Target, a SnoaL-like domain-containing protein from Gammaproteobacteria: MQKDTCVAQVLEAARVLVAAFARTDTEAYFAAFSEDASFIFHTWPQPLLSRAAYREVWEGWLRDDGFEVLECQSSNTFVSLQGEDVAIFTHDVATRLRIQGEESLSHERETIVFRREPQQGRWLAVHEHLSPAPAP

Starting binder, a nanobody (VHH): QVQLQESGGGLVQAGGSLRLSCAASGSGFRFDIMGWYRQAPGKQRELVAHSTSDGSTYYADSVKGRFTISRDNAKNTVYLQMNSLKPEDTAVYYCNAFKWGPPHTALDYWGQGTQVTVSS

Structure prediction before any mutation:
Amino acid sequence: MQKDTCVAQVLEAARVLVAAFARTDTEAYFAAFSEDASFIFHTWPQPLLSRAAYREVWEGWLRDDGFEVLECQSSNTFVSLQGEDVAIFTHDVATRLRIQGEESLSHERETIVFRREPQQGRWLAVHEHLSPAPAP
Amino acid sequence: QVQLQESGGGLVQAGGSLRLSCAASGSGFRFDIMGWYRQAPGKQRELVAHSTSDGSTYYADSVKGRFTISRDNAKNTVYLQMNSLKPEDTAVYYCNAFKWGPPHTALDYWGQGTQVTVSS
Repeated sequence: MQKDTCVAQVLEAARVLVAAFARTDTEAYFAAFSEDASFIFHTWPQPLLSRAAYREVWEGWLRDDGFEVLECQSSNTFVSLQGEDVAIFTHDVATRLRIQGEESLSHERETIVFRREPQQGRWLAVHEHLSPAPAP
Repeated sequence: QVQLQESGGGLVQAGGSLRLSCAASGSGFRFDIMGWYRQAPGKQRELVAHSTSDGSTYYADSVKGRFTISRDNAKNTVYLQMNSLKPEDTAVYYCNAFKWGPPHTALDYWGQGTQVTVSS
């Protein structure tokens, strides 16, 4: 029971996170991460080492650069449970977005590490690693 | 839409010089990194040199001391001065321009390439 339930919970947490990103919904998106989450994006020059650090640059992109996610589609999802409280989620992601007046379409592989909160049992993302998909 | 246009390639004798130019058009922004790659027949594309918007530069070991990269941020243009050219510098030279951005952004642009041929 616990393995199948944990996988389903992690898949739902990932779905909620991706949907919030796809809508450019700042409050819902950042609610999916722990305060101590860290982020490695090949599109940004340094790691972002807290939720607050990532939120700061995200709000800058919204304010100054016309940032908007137009579509974000997740496929080939996989969950690897690491005990009862940690899960590694991976997927392929196709994203269409606008920034600085330009639309872009990307194809990437993404790892999201989820951790279950001890009191509430809610799964939060604690680490995200984004890399390019292999060239077509 | 962003376009990169290279110019300045051609045929030159060993020991000679060429200056490549690459002008970016169609963007409402300045690129964070502009640079040059090259690809010889049957070989993989390799980084030759790049320049960041803050003025930092990088050169491949094979070209250090012979090539100089510079950029004109006002014109969104990058240049490669190639001196003391050798036959092994023969390749198609590609301009590349890159902008840092949000996750899932693809602001990585390439020119069509310009042929440089160094004869002995």

The site included a largely hydrophobic pocket lined by target F21, F41, W61 and F67, a loop carrying T43, W44 and P45, and a strand running through S104, S106 and E108. The nanobody engaged it mainly through its CDR3 loop. Residues are numbered sequentially along each chain, without an antibody numbering scheme. All structures and binding effects were computed rather than measured.

## Mutant 1: P102V

The first change was P to V at position 102 in CDR3. The proline packed against target W61, F67 and I99, and its backbone hydrogen-bonded to T43. Predicted affinity fell sharply. No reliable pose emerged, perhaps because valine, though hydrophobic, lacks the ring that constrains the backbone.

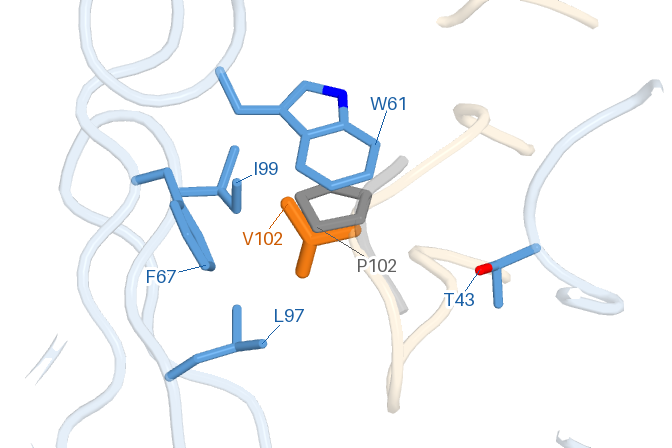
P to V at binder position 102 near target T43, W61, F67 and I99, with the old side chain gray, the new one orange and target residues blue. Here and below, any dashes link polar atoms that lie close in one sampled model; a bond that most other predictions lack is treated as absent in the text.

## Mutant 2: H104G

H to G at position 104 removed a CDR3 histidine that touched target F21, V93, T95 and L130 and hydrogen-bonded to E108 and, through its backbone, S106. Modelled binding improved over the starting design, and the change was kept. Glycine's backbone bonded to both S106 and E108, while binder P103 traded target Y54 for F21. Losing the side chain probably let the loop settle more comfortably.

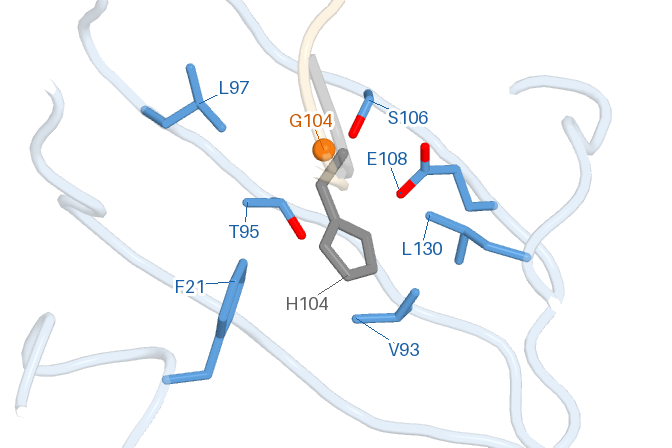
H to G at binder position 104, near target F21, T95, S106 and E108.

## Mutant 3: P103F

P to F at position 103 replaced the CDR3 proline resting against target F21, F41 and W61. With this change, contact with the target was expected to weaken greatly. The binder could not be placed confidently. Aromatic neighbours can suit phenylalanine, but the loop may have needed proline's compact, rigid shape.

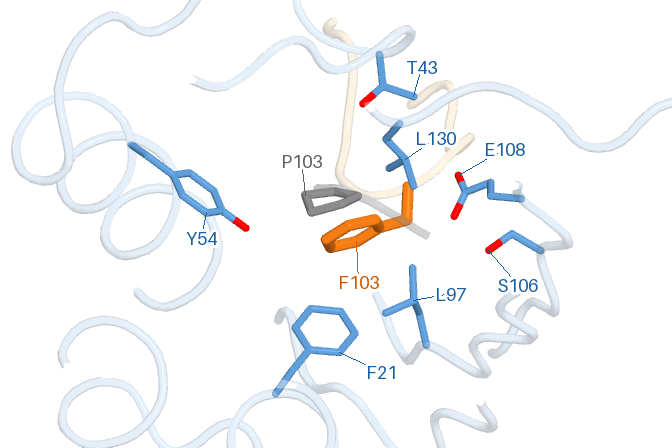
P to F at binder position 103, near target F21, Y54 and L130.

## Mutant 4: G101M

G to M at position 101 altered a CDR3 glycine whose backbone hydrogen-bonded to target T43. Computed affinity was much reduced, and the pose became uncertain. Such a close backbone approach likely left little room for a side chain.

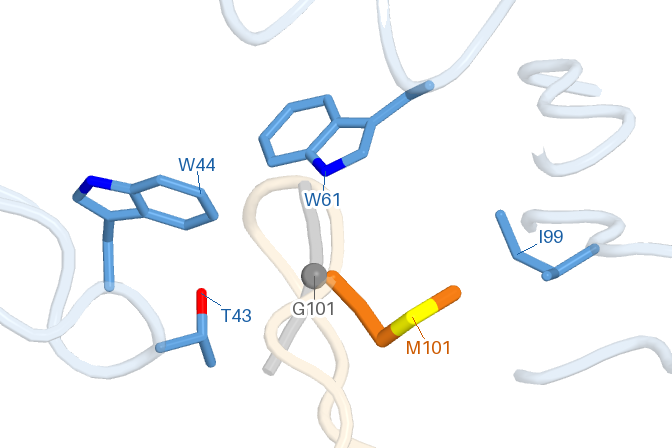
G to M at binder position 101, near target T43, W44 and W61.

## Mutant 5: P102S

P to S at position 102 again removed the proline lying against target W61, F67 and I99. Predicted binding deteriorated severely versus the best design so far, with no dependable pose. Small, polar serine failed as valine had, suggesting that the ring itself mattered.

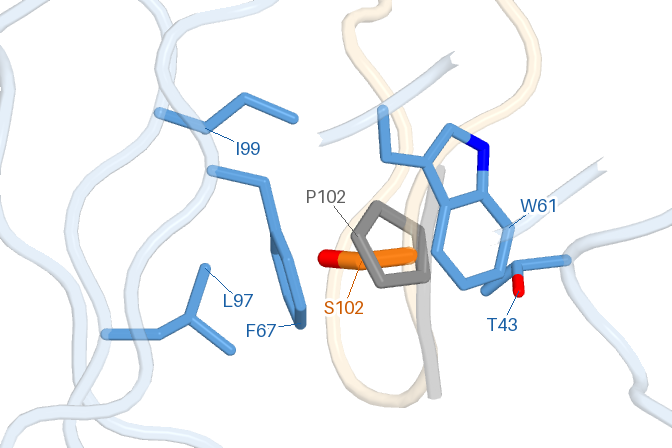
P to S at binder position 102, near target W61, F67 and I99.

## Mutant 6: L107I

L to I at position 107 reshaped a CDR3 side chain that contacted target I99 and E102. The interaction was expected to strengthen, and the change was carried forward. Isoleucine only grazed target E102 and S104, but CDR1 gained contacts: binder F29 reached target I99, and binder R30 formed a salt bridge with target D65 and a hydrogen bond to the D64 backbone. The benefit therefore seemed indirect.

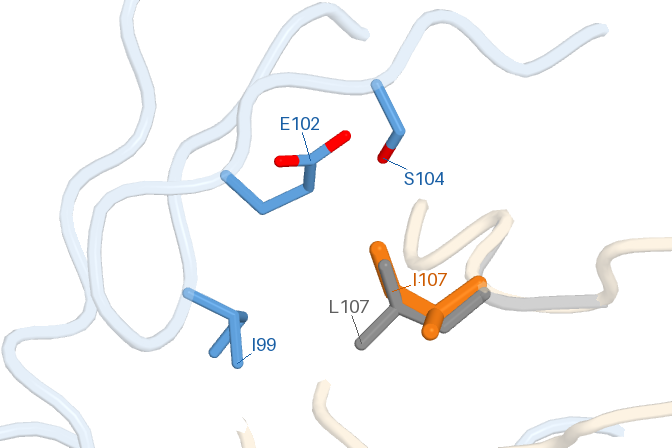
L to I at binder position 107, near target I99, E102 and S104.

## Mutant 7: W100R

W to R at position 100 replaced the CDR3 tryptophan covering target T43, W44 and P45. Predicted affinity dropped steeply. Arginine kept W44 and P45 but lost T43, and the salt bridge from binder K99 to target D65 was among other losses. A flexible, charged chain was probably a poor substitute for a broad ring against this loop.

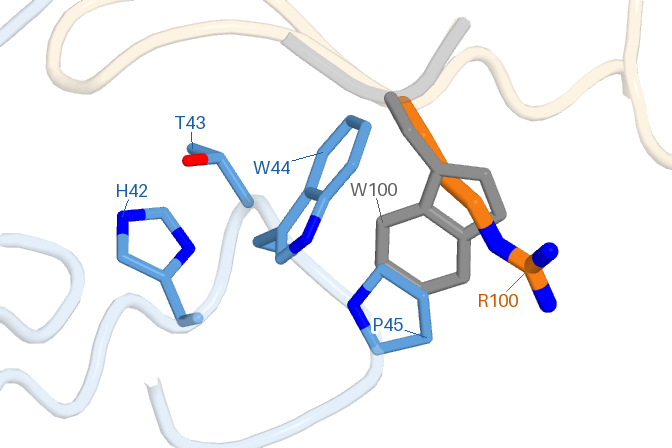
W to R at binder position 100, near target T43, W44 and P45.

## Mutant 8: Y58K

Y to K at position 58 changed a CDR2 residue with no lasting target contact. Modelled binding held about steady, and the change was not kept. Lysine also stayed off the target, which likely explained the indifference, although binder F29 lost target I99.

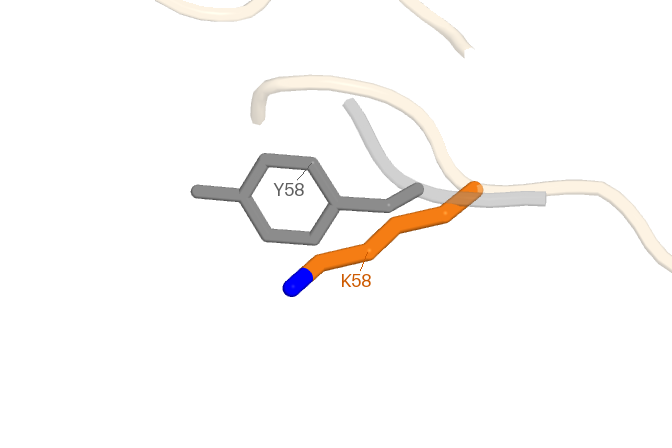
Y to K at binder position 58, with no target residue close enough to draw.

## Mutant 9: S27L and T105L

This mutant combined S to L at position 27 in CDR1 with T to L at position 105 in CDR3. The serine had no consistent contact, while the threonine touched target T43. Together the changes were predicted to strengthen binding, and both were kept.

Binder L27 remained free of steady contacts, while binder L105 packed against target L97. Binder K99 gained a hydrogen bond to target Q100 and binder I107 met target H42 and T43, as CDR1 lost some contacts. The leucine pairing was a plausible hydrophobic gain, but neither change was tested alone.

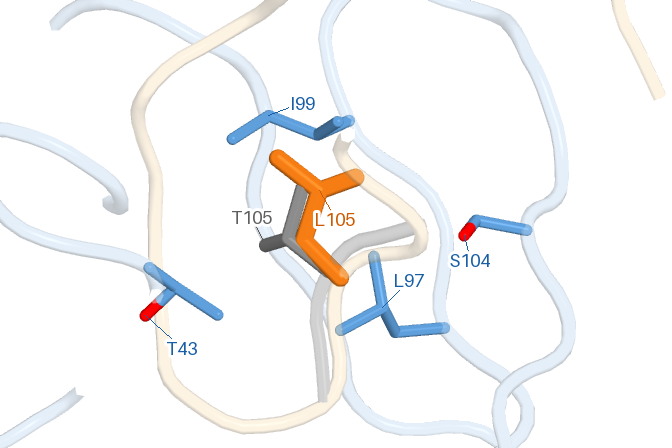
T to L at binder position 105, near target T43, L97, I99 and S104.

## Mutant 10: L105Y

L to Y at position 105 enlarged the side chain touching target L97. Computed affinity was greatly reduced. Tyrosine reached target L97 and I99, but the links from binder R30, K99 and A106 to target D65, Q100 and S104, respectively, disappeared. The larger ring may have displaced these polar contacts.

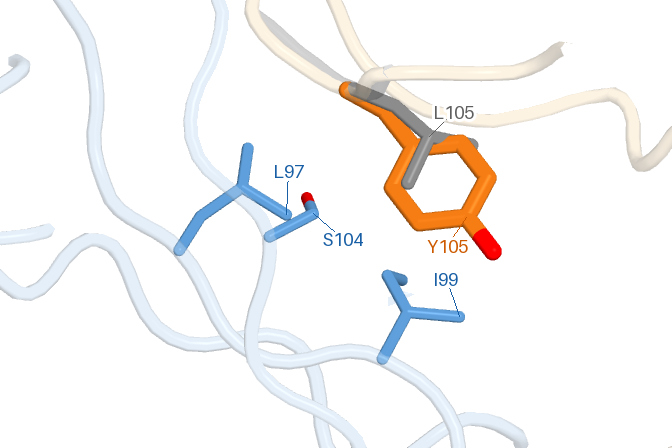
L to Y at binder position 105, near target L97, I99 and S104.

## Mutant 11: L105I

L to I at position 105 moved the branch point of the same leucine beside target L97. Predicted binding fell far below that of the best design so far. Isoleucine touched target L97 and S104, but despite gains elsewhere, binder V2 and F29 lost target E102, and binder R30 lost its salt bridge. As with tyrosine, shape seemed to matter beyond simply reaching L97.

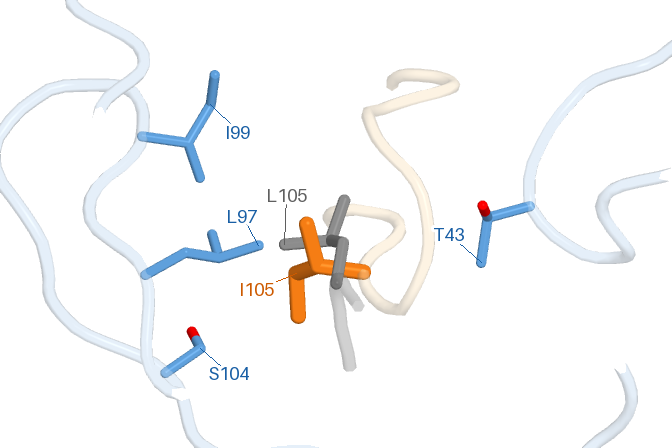
L to I at binder position 105, near target T43, L97 and S104.

## Mutant 12: P103G

P to G at position 103 removed the ring contacting target F21, F41 and W61. The interaction was expected to weaken drastically, and no convincing pose was found. With both larger and smaller replacements failing, proline appeared to supply the fit and stiffness needed here.

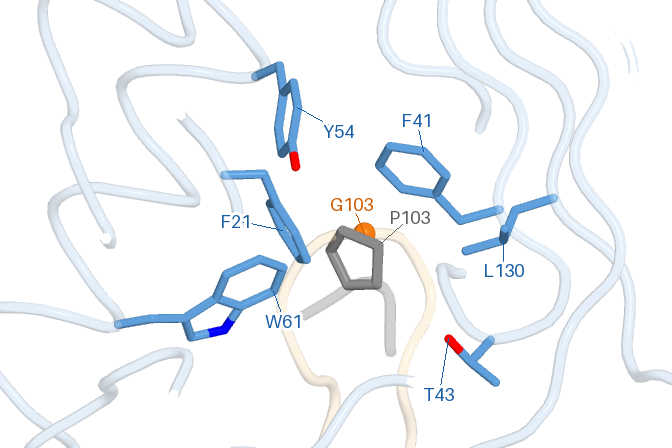
P to G at binder position 103, near target F21, F41 and W61.

## Mutant 13: G104D

G to D at position 104 added a side chain where the backbone bonded to target S106 and E108. Predicted affinity plunged, leaving the binder's placement unresolved. Aspartate may have been repelled by target E108, and glycine's earlier advantage over histidine also suggested limited room.

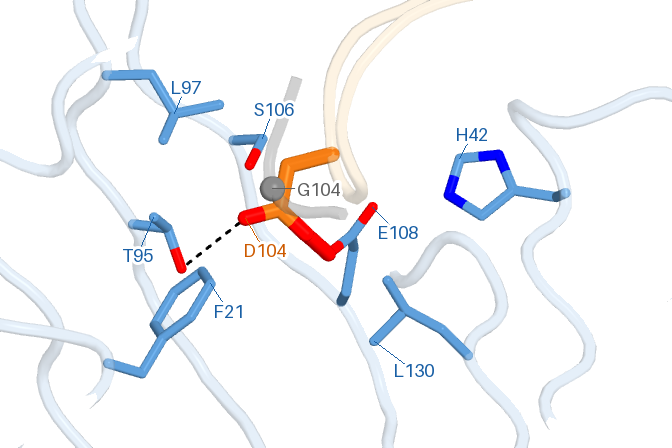
G to D at binder position 104, near target F21, S106 and E108.

## Mutant 14: G28M

G to M at position 28 changed a CDR1 residue that only brushed target Q100. Modelled binding deteriorated sharply versus the best design so far. Methionine made just a glancing contact with target E102, so the contacts did not explain the loss.

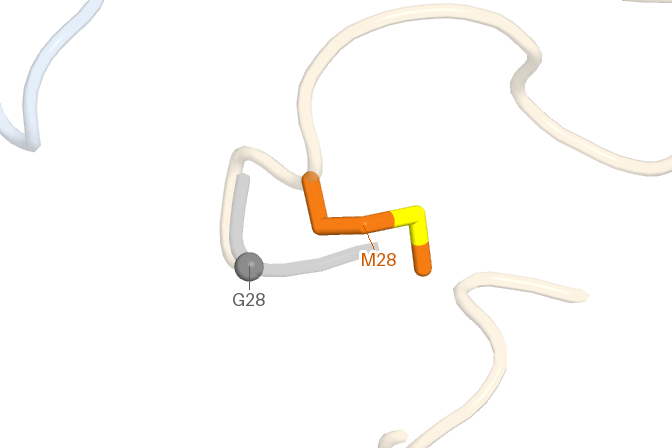
G to M at binder position 28, with the old binder laid onto the new pose and no target residue close enough to draw.

## Mutant 15: F29R and G101Y

F to R at position 29 came with G to Y at position 101. The phenylalanine lay against target E102, and the glycine's backbone bonded to target T43. With both applied, contact was expected to become far weaker. No trustworthy pose remained. Crowding at position 101 would agree with the methionine result, though arginine could also have contributed.

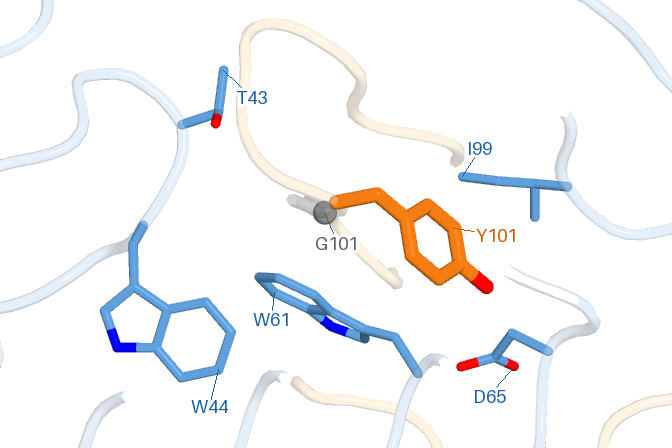
G to Y at binder position 101, near target T43, W44, W61 and D65.

## Mutant 16: P102E and P103E

P to E at position 102 and P to E at position 103 replaced both rings facing target F21, F41, W61, F67 and I99. Computed affinity was far lower, and the complex could not be modelled reliably. The pair probably loosened the loop while bringing negative charge into a hydrophobic pocket.

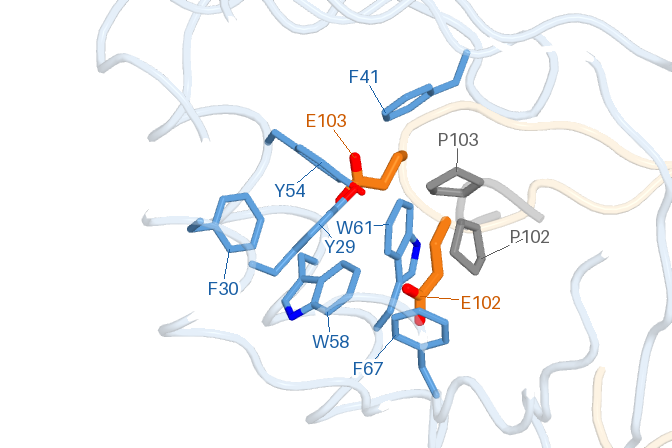
P to E at binder positions 102 and 103, laid onto the earlier design's pose near target F41, Y54, W61 and F67.

## The resulting design

The best design overall was mutant 9: QVQLQESGGGLVQAGGSLRLSCAASGLGFRFDIMGWYRQAPGKQRELVAHSTSDGSTYYADSVKGRFTISRDNAKNTVYLQMNSLKPEDTAVYYCNAFKWGPPGLAIDYWGQGTQVTVSS

It carried S to L at position 27, H to G at 104, T to L at 105 and L to I at 107. Its predicted binding was far better than the starting design's, and its interface was modelled with confidence.

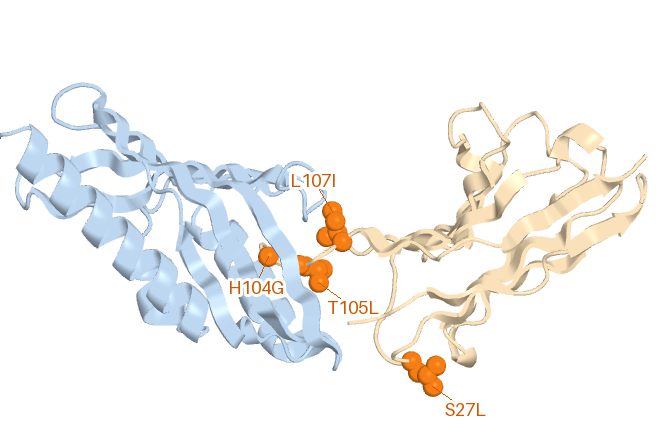
The whole final complex, with the target pale blue, the binder pale orange and side chains that differ from the start as orange spheres.

The predictions favored an interface carried by binder positions 100 to 107. They preferred a broad aromatic ring at 100 against target T43 to P45, and prolines at 102 and 103 in the hydrophobic pocket. Flanking glycines at 101 and 104 offered backbone hydrogen bonds to target T43, S106 and E108, and binder A106 added another to target S104. Leucine suited position 105 beside target L97, and isoleucine outperformed leucine at 107. Around this core, binder F29 met target E102, while binder R30 and K99 made polar contacts with target D65 and Q100.

The predictions argued against replacing either proline, adding side chains at binder positions 101 and 104, or placing arginine at 100, tyrosine or isoleucine at 105, or methionine at 28. Extra packing was disfavored where it came with the loss of the salt bridge from binder R30 to target D65.